Mutating a minibinder against a Prevotella SprT-like domain-containing protein

Target sequence: MSYSVEFYIDLLHKIYPCKESFVVDVKHKRNKRIMGTYTPSLHRIRIYDRYSDKDNINTAIHEYAHHIHYTEKEKEAKNNRPHRPEFKLIYYAFVVKAIQKGLVSNLLIDDLVAK

Starting binder: MSSFFLRLFGDDDDDDEDYFEEIVKAIEVVIEFLRELGSENSSKIKKLLKLLAEFADEVLELIKKGFSDEDIDRLLDKFIKSFLRVFFDDLIDQ

Predicted starting complex, target first:
Amino acid sequence: MSYSVEFYIDLLHKIYPCKESFVVDVKHKRNKRIMGTYTPSLHRIRIYDRYSDKDNINTAIHEYAHHIHYTEKEKEAKNNRPHRPEFKLIYYAFVVKAIQKGLVSNLLIDDLVAK
Amino acid sequence: MSSFFLRLFGDDDDDDEDYFEEIVKAIEVVIEFLRELGSENSSKIKKLLKLLAEFADEVLELIKKGFSDEDIDRLLDKFIKSFLRVFFDDLIDQ
Repeated sequence: MSYSVEFYIDLLHKIYPCKESFVVDVKHKRNKRIMGTYTPSLHRIRIYDRYSDKDNINTAIHEYAHHIHYTEKEKEAKNNRPHRPEFKLIYYAFVVKAIQKGLVSNLLIDDLVAK
Repeated sequence: MSSFFLRLFGDDDDDDEDYFEEIVKAIEVVIEFLRELGSENSSKIKKLLKLLAEFADEVLELIKKGFSDEDIDRLLDKFIKSFLRVFFDDLIDQ
């Protein structure tokens, strides 16, 4: 099953209310290894929908963490290397909130953090 | 149990950005611990996940406004005490 752009936007707003609007773009591309991207200049979250619904949701949350980082902590977001832990913290917080709030029934504790 | 606490309070290195890394590590340890709990602990998992989500909200506020060492210490102490209370509550009440 493929989630709509509107589904992702609604999901992400329920996790954390953003100050700056964003757009979601869902693509089907063969031979891409990248699961998604965030383009700061466009405020655009892109999801390459080739895998499971839970993988796509994790991707959406991951790119949303970039959006929030760039729009609320721009200096730190642009200087990624020393602020990588700050980004990871935002991402993990969003995943925990999504699971705790029951926003997606198939997102389980086992899906929280990649090794 | 001692391994869990050692993971939470790992070695101190540098000052400034190390606090974010320490919080990230604490969340990772808690998540790993929750994964190791079985389905028979669903009520405990639900309570601990709620505490973790509340901790996550407080962390997001600190990131937003900035923080002092006292803010971080207070937040971690509060979370650890609440976590231990929930985790061991079954042993005391039951």

All structures and binding effects here are computed, so however plausible, they remain unmeasured predictions.

Round 1. Problem: The starting design is the first reference, the best so far. Its L34, in helix 2, has no stable target contact. What does L34Y do? Solution: Predicted binding is essentially unchanged, and the reference stays. The tyrosine reaches target I109 while binder V24 loses target Y92, possibly an even trade.

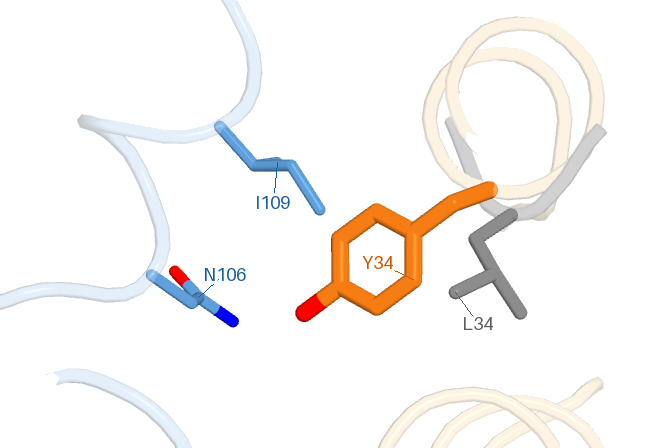
L34Y beside target N106 and I109, with the old side chain gray, the new one orange and target residues blue. Dashes in these pictures mark polar contacts in a single prediction; the text counts only contacts that most of the models share.

Round 2. Problem: Binder D57, in helix 3, forms a salt bridge with target K97. How does D57H fare? Solution: It ranks worse and is dropped. The variant cannot be placed reliably on the target, but mostly neutral histidine probably forfeits the attraction to lysine.

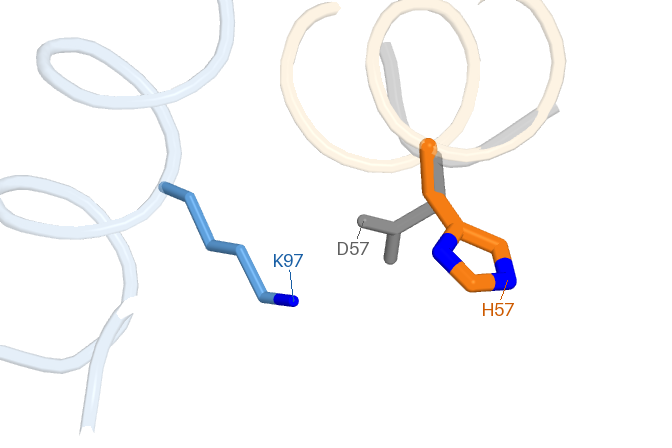
D57H beside target K97.

Round 3. Problem: Binder A53, in helix 3, rests against target Q100. What follows from A53W? Solution: Predicted binding is reduced, so alanine stays. No dependable model of the complex emerges; the bulky indole may not fit where a methyl group sat.

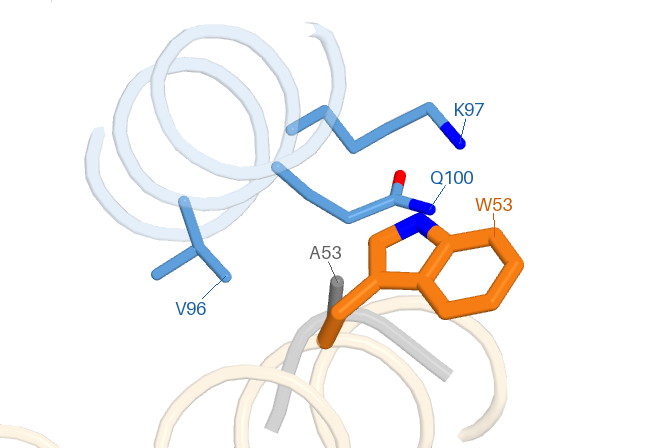
A53W with target V96, K97 and Q100.

Round 4. Problem: In helix 3, binder L52 touches target V96, while binder I63 touches target E86 and L89 and has a backbone hydrogen bond to target K73. What do L52M and I63D do together? Solution: The predicted effect is negative, and both are discarded. The new contacts are uncertain. Aspartate near acidic E86 and nonpolar L89 on the target is a plausible cause, though neither mutation is tested alone.

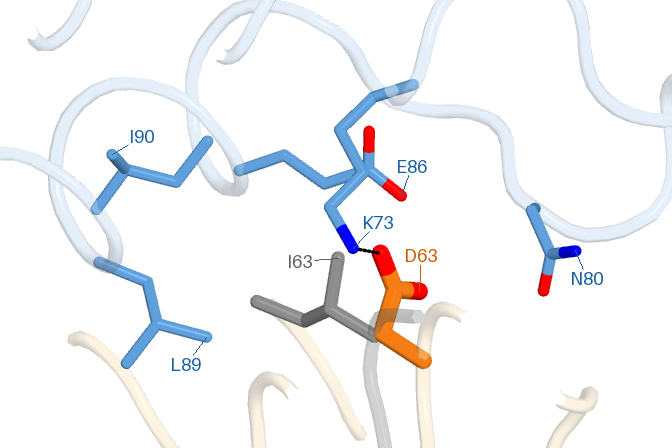
I63D with target K73, E86, L89 and I90.

Round 5. Problem: Binder R35, in helix 2, contacts target I109. In helix 3, binder K50 grazes target Q100, and binder L60 nestles among target Y16, I90, A93 and F94. How do R35L, K50N and L60V rank together? Solution: The variant ranks worse and is set aside, its placement unresolved. Valine may underfill the hydrophobic pocket, but the other mutations could also contribute.

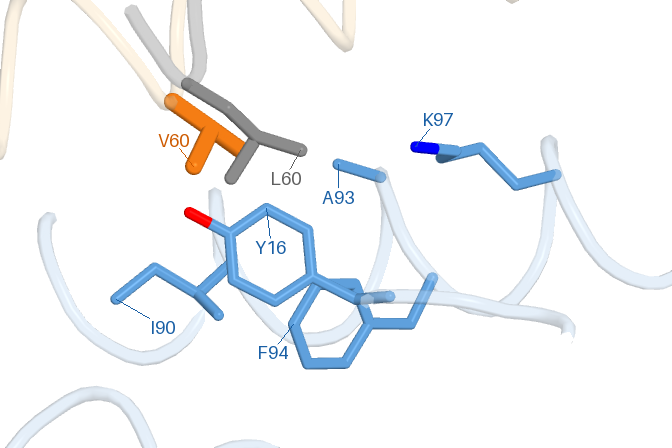
L60V with target Y16, I90, A93 and F94.

Round 6. Problem: Binder I63 still meets target K73, E86 and L89. What about I63V alone? Solution: Predicted binding is reduced, and isoleucine stays. The modelled complex is too uncertain to supply contacts. Valine is nonpolar but a carbon smaller, suggesting that reach matters here.

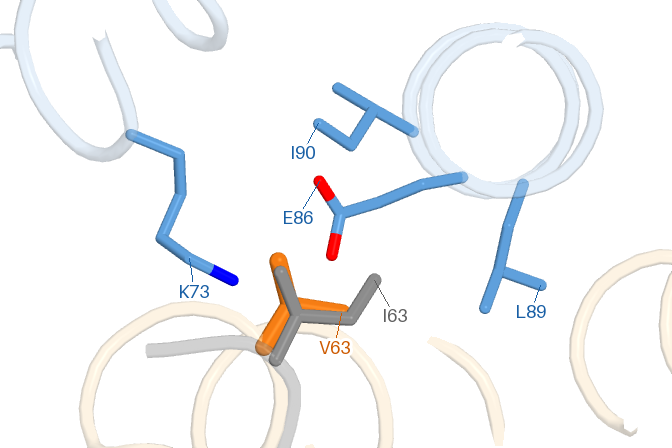
I63V with target K73, E86, L89 and I90.

Round 7. Problem: Binder I31, in helix 2, leans on target L112 and V113. What is the effect of I31M? Solution: Predicted binding is improved, and this becomes the reference. Methionine contacts target V96 instead. Its flexible, unbranched chain may settle more easily into this nonpolar surface.

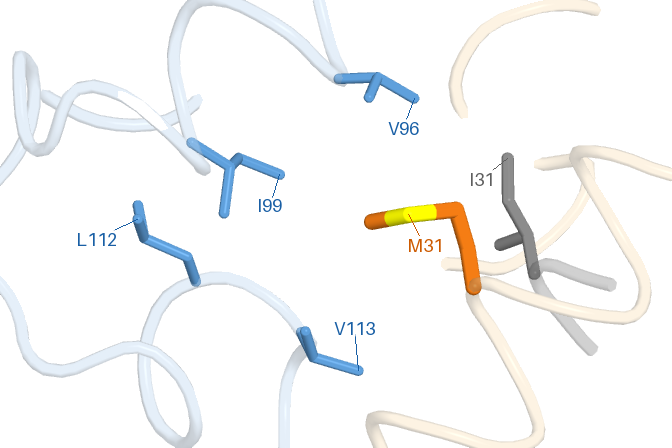
I31M with target V96, I99, L112 and V113.

Round 8. Problem: In helix 2, binder I23 touches target L89 and binder I27 touches target Y92. Binder F88, in helix 4, has no lasting target contact. How do I23M, I27F and F88K fare? Solution: The combination ranks better and is carried forward. M23 keeps target L89, F27 spans target L89, Y92, A93 and V96, and binder K88 stays off the interface. Binder M31 gains target Y92 and L112, while binder V24 trades target Y92 for P85. Fuller hydrophobic packing may help, but no single mutation can be credited.

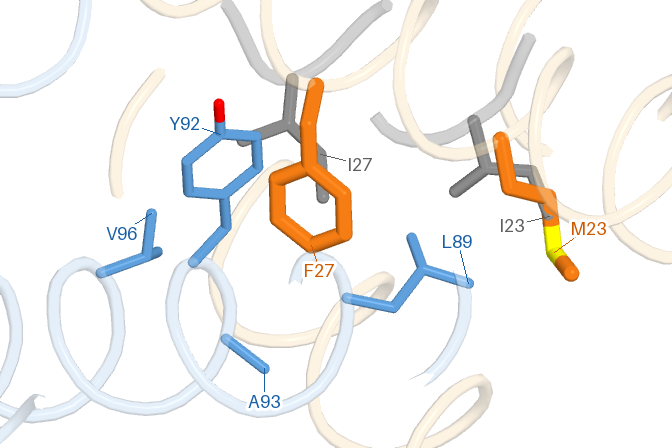
I27F and I23M with target L89, Y92, A93 and V96.

Round 9. Problem: Binder E21, in helix 2, lies against target P85. What does E21Y bring? Solution: The predicted effect is negative, so glutamate remains. Tyrosine only brushes that proline, apparently giving up a charge without finding a surface for its ring.

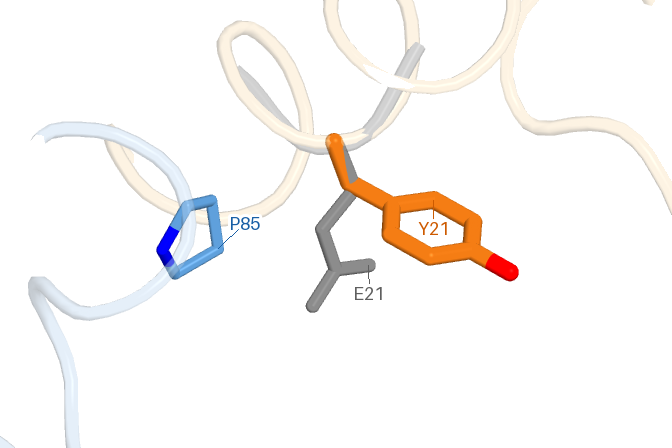
E21Y beside target P85.

Round 10. Problem: Binder E17, in helix 2, lacks a consistent target partner. Binder R35 now touches target D110, near the like-charged target K115, and binder L52 touches target V96. What comes of E17D, R35I and L52F? Solution: Predicted binding is reduced, and none is kept. I35 contacts target I109 and V113, while D17 and F52 merely skim target P85 and V96, respectively. Binder M31 exchanges target L112 for V95, V96 and I109. Losing arginine beside an acid, or leucine's fit, may outweigh the added contacts.

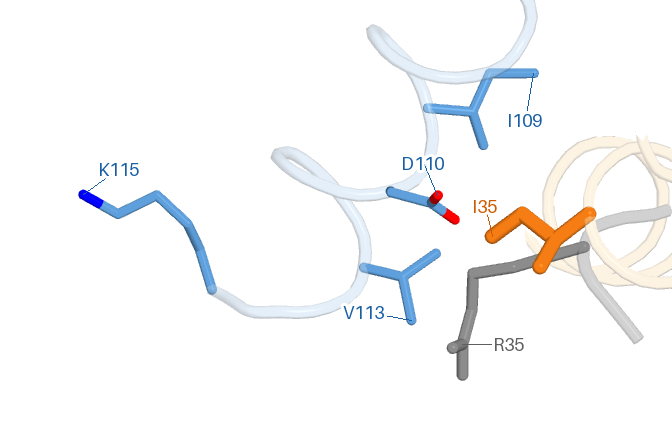
R35I with target I109, D110, V113 and K115.

Round 11. Problem: Binder K65, in helix 3, and V86, in helix 4, make no persistent target contact. What do K65R and V86F do? Solution: The predicted effect is positive, giving a new reference. Neither new residue engages the target, although binder E28, M31 and L49 pick up target V113, V96 and Q100, respectively. Any influence seems indirect, and the contacts leave its source unclear.

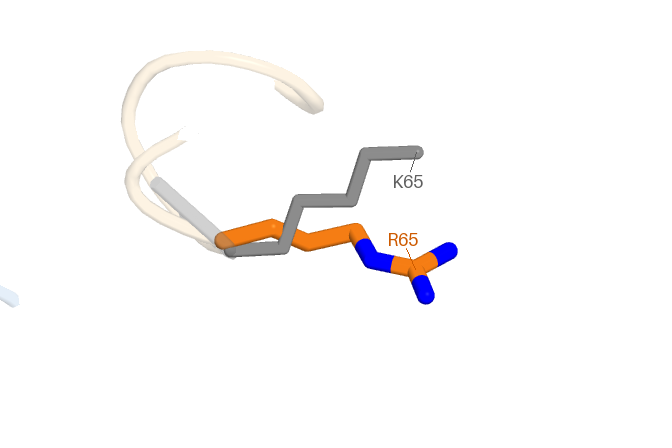
K65R, with no target residue near enough to draw.

Round 12. Problem: Binder F20, in helix 2, covers target P85, E86 and L89. How does F20L compare? Solution: It ranks better and joins the reference. Leucine retains target E86 and L89 but not P85. Binder R35 gains target V113, while the contacts just acquired by binder E28 and L49 disappear. A smaller side chain may let the helix seat differently, though the contacts offer no clear explanation.

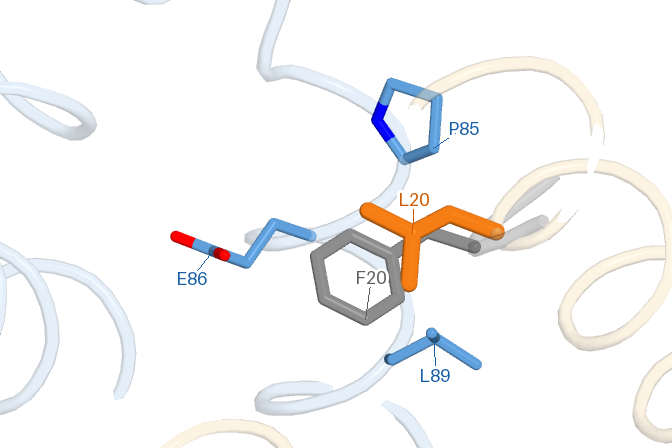
F20L with target P85, E86 and L89.

Round 13. Problem: Binder F27 lies across target L89, Y92, A93 and V96. What happens with F27V? Solution: Predicted binding is about unchanged, and the reference keeps phenylalanine. Valine touches only target Y92, and binder A56 gains target K97. The ring's broad contact therefore seems dispensable, which cautions against crediting it for round 8.

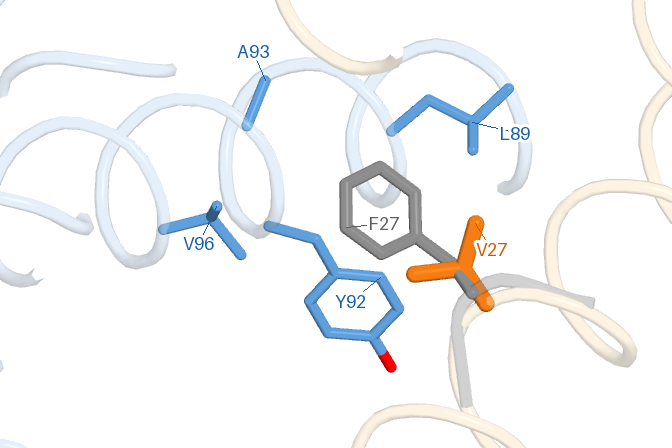
F27V with target L89, Y92, A93 and V96.

Round 14. Problem: Binder E17 now rests on target P82. How does E17Q rank? Solution: It ranks about level and is not adopted. Glutamine holds no regular target contact, suggesting that neither the charge nor the touch on proline matters much.

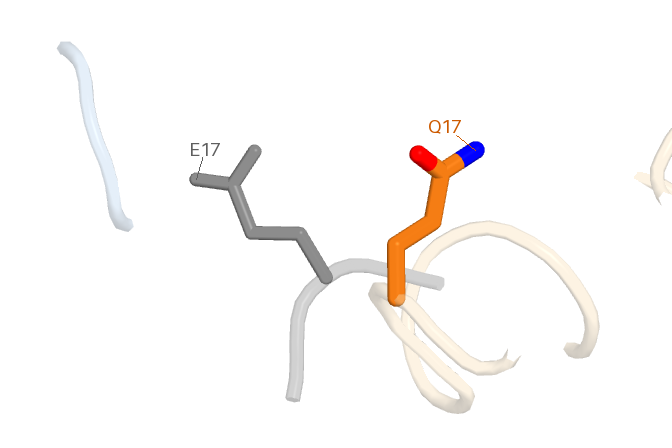
E17Q, with the old binder overlaid on the new pose and no target residue near enough to draw.

Round 15. Problem: Binder F67 sits in a loop without a stable target contact. What does F67Y do? Solution: Predicted binding is improved, and the variant becomes the reference. Y67 hydrogen-bonds to target E86, while binder L20 loses target L89. The added hydroxyl likely accounts for the gain by giving the glutamate a polar partner.

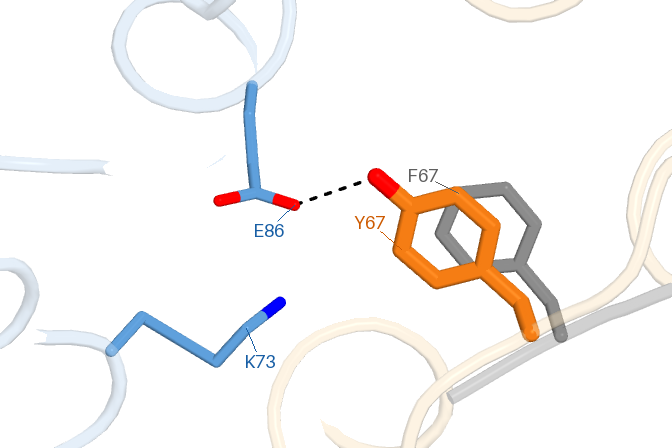
F67Y with target K73 and E86.

Round 16. Problem: Binder M31 contacts target Y92, V96 and L112, and binder L34 now touches target I109. Binder I63 meets target E86 and I90, with its backbone hydrogen bond to target K73. What results from M31W, L34W and I63Q? Solution: The variant ranks far worse and is rejected. No trustworthy arrangement of the complex emerges. The tryptophans may crowd the interface, and polar glutamine may replace isoleucine poorly, but these effects cannot be separated.

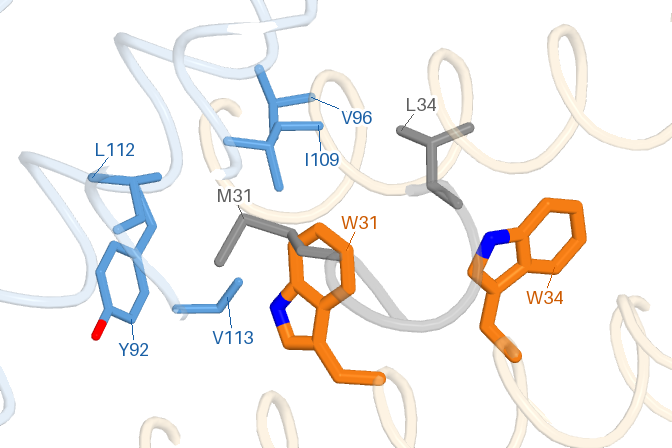
M31W and L34W overlaid on the earlier design's pose, with target Y92, V96, I109, L112 and V113.

The best design overall comes from round 15 and ranks far better than the start. It carries F20L, I23M, I27F, I31M, K65R, F67Y, V86F and F88K, and its interface is predicted with confidence.

Final binder: MSSFFLRLFGDDDDDDEDYLEEMVKAFEVVMEFLRELGSENSSKIKKLLKLLAEFADEVLELIKRGYSDEDIDRLLDKFIKSFLRFFKDDLIDQ

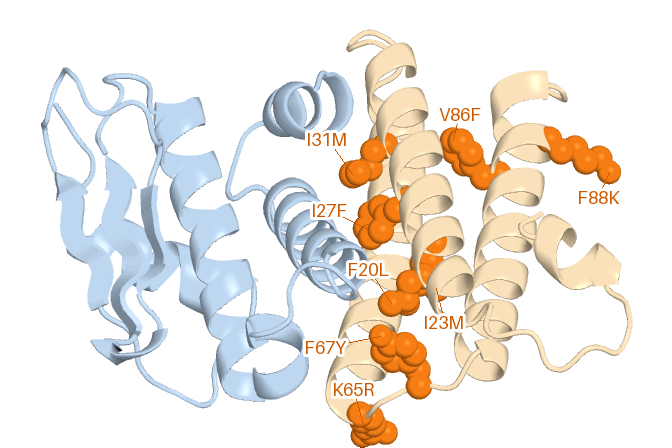
The final complex, with the target pale blue, the binder pale orange and side chains that differ from the start as orange spheres.

The predictions favor a largely nonpolar face on binder helices 2 and 3. In helix 2, M23, V24, F27, M31 and L34 together cover target L89, Y92, A93, V96, I109 and L112. Methionine is preferred to isoleucine at binder position 31 and leucine to phenylalanine at 20, while 27 accepts valine or phenylalanine. In helix 3, the favored choices are small alanine at 53, isoleucine at 63 and probably leucine at 60, which sits among target Y16, I90, A93 and F94.

Around this face, the predictions favor matched polar partners: binder D57 for target K97 and binder Y67 for target E86, each supported by a single mutation. The final model also hydrogen-bonds binder E28 to target Y92 and forms a salt bridge between binder R35 and target D110.

In the binder, the predictions argue against tryptophan at 53, tyrosine at 21, replacing the acid at 57 with histidine, and shortening the side chain at 63. Polar residues at 63, valine at 60, replacements for L52 or R35, and paired tryptophans at 31 and 34 also look unfavorable, though that evidence comes only from combined mutations.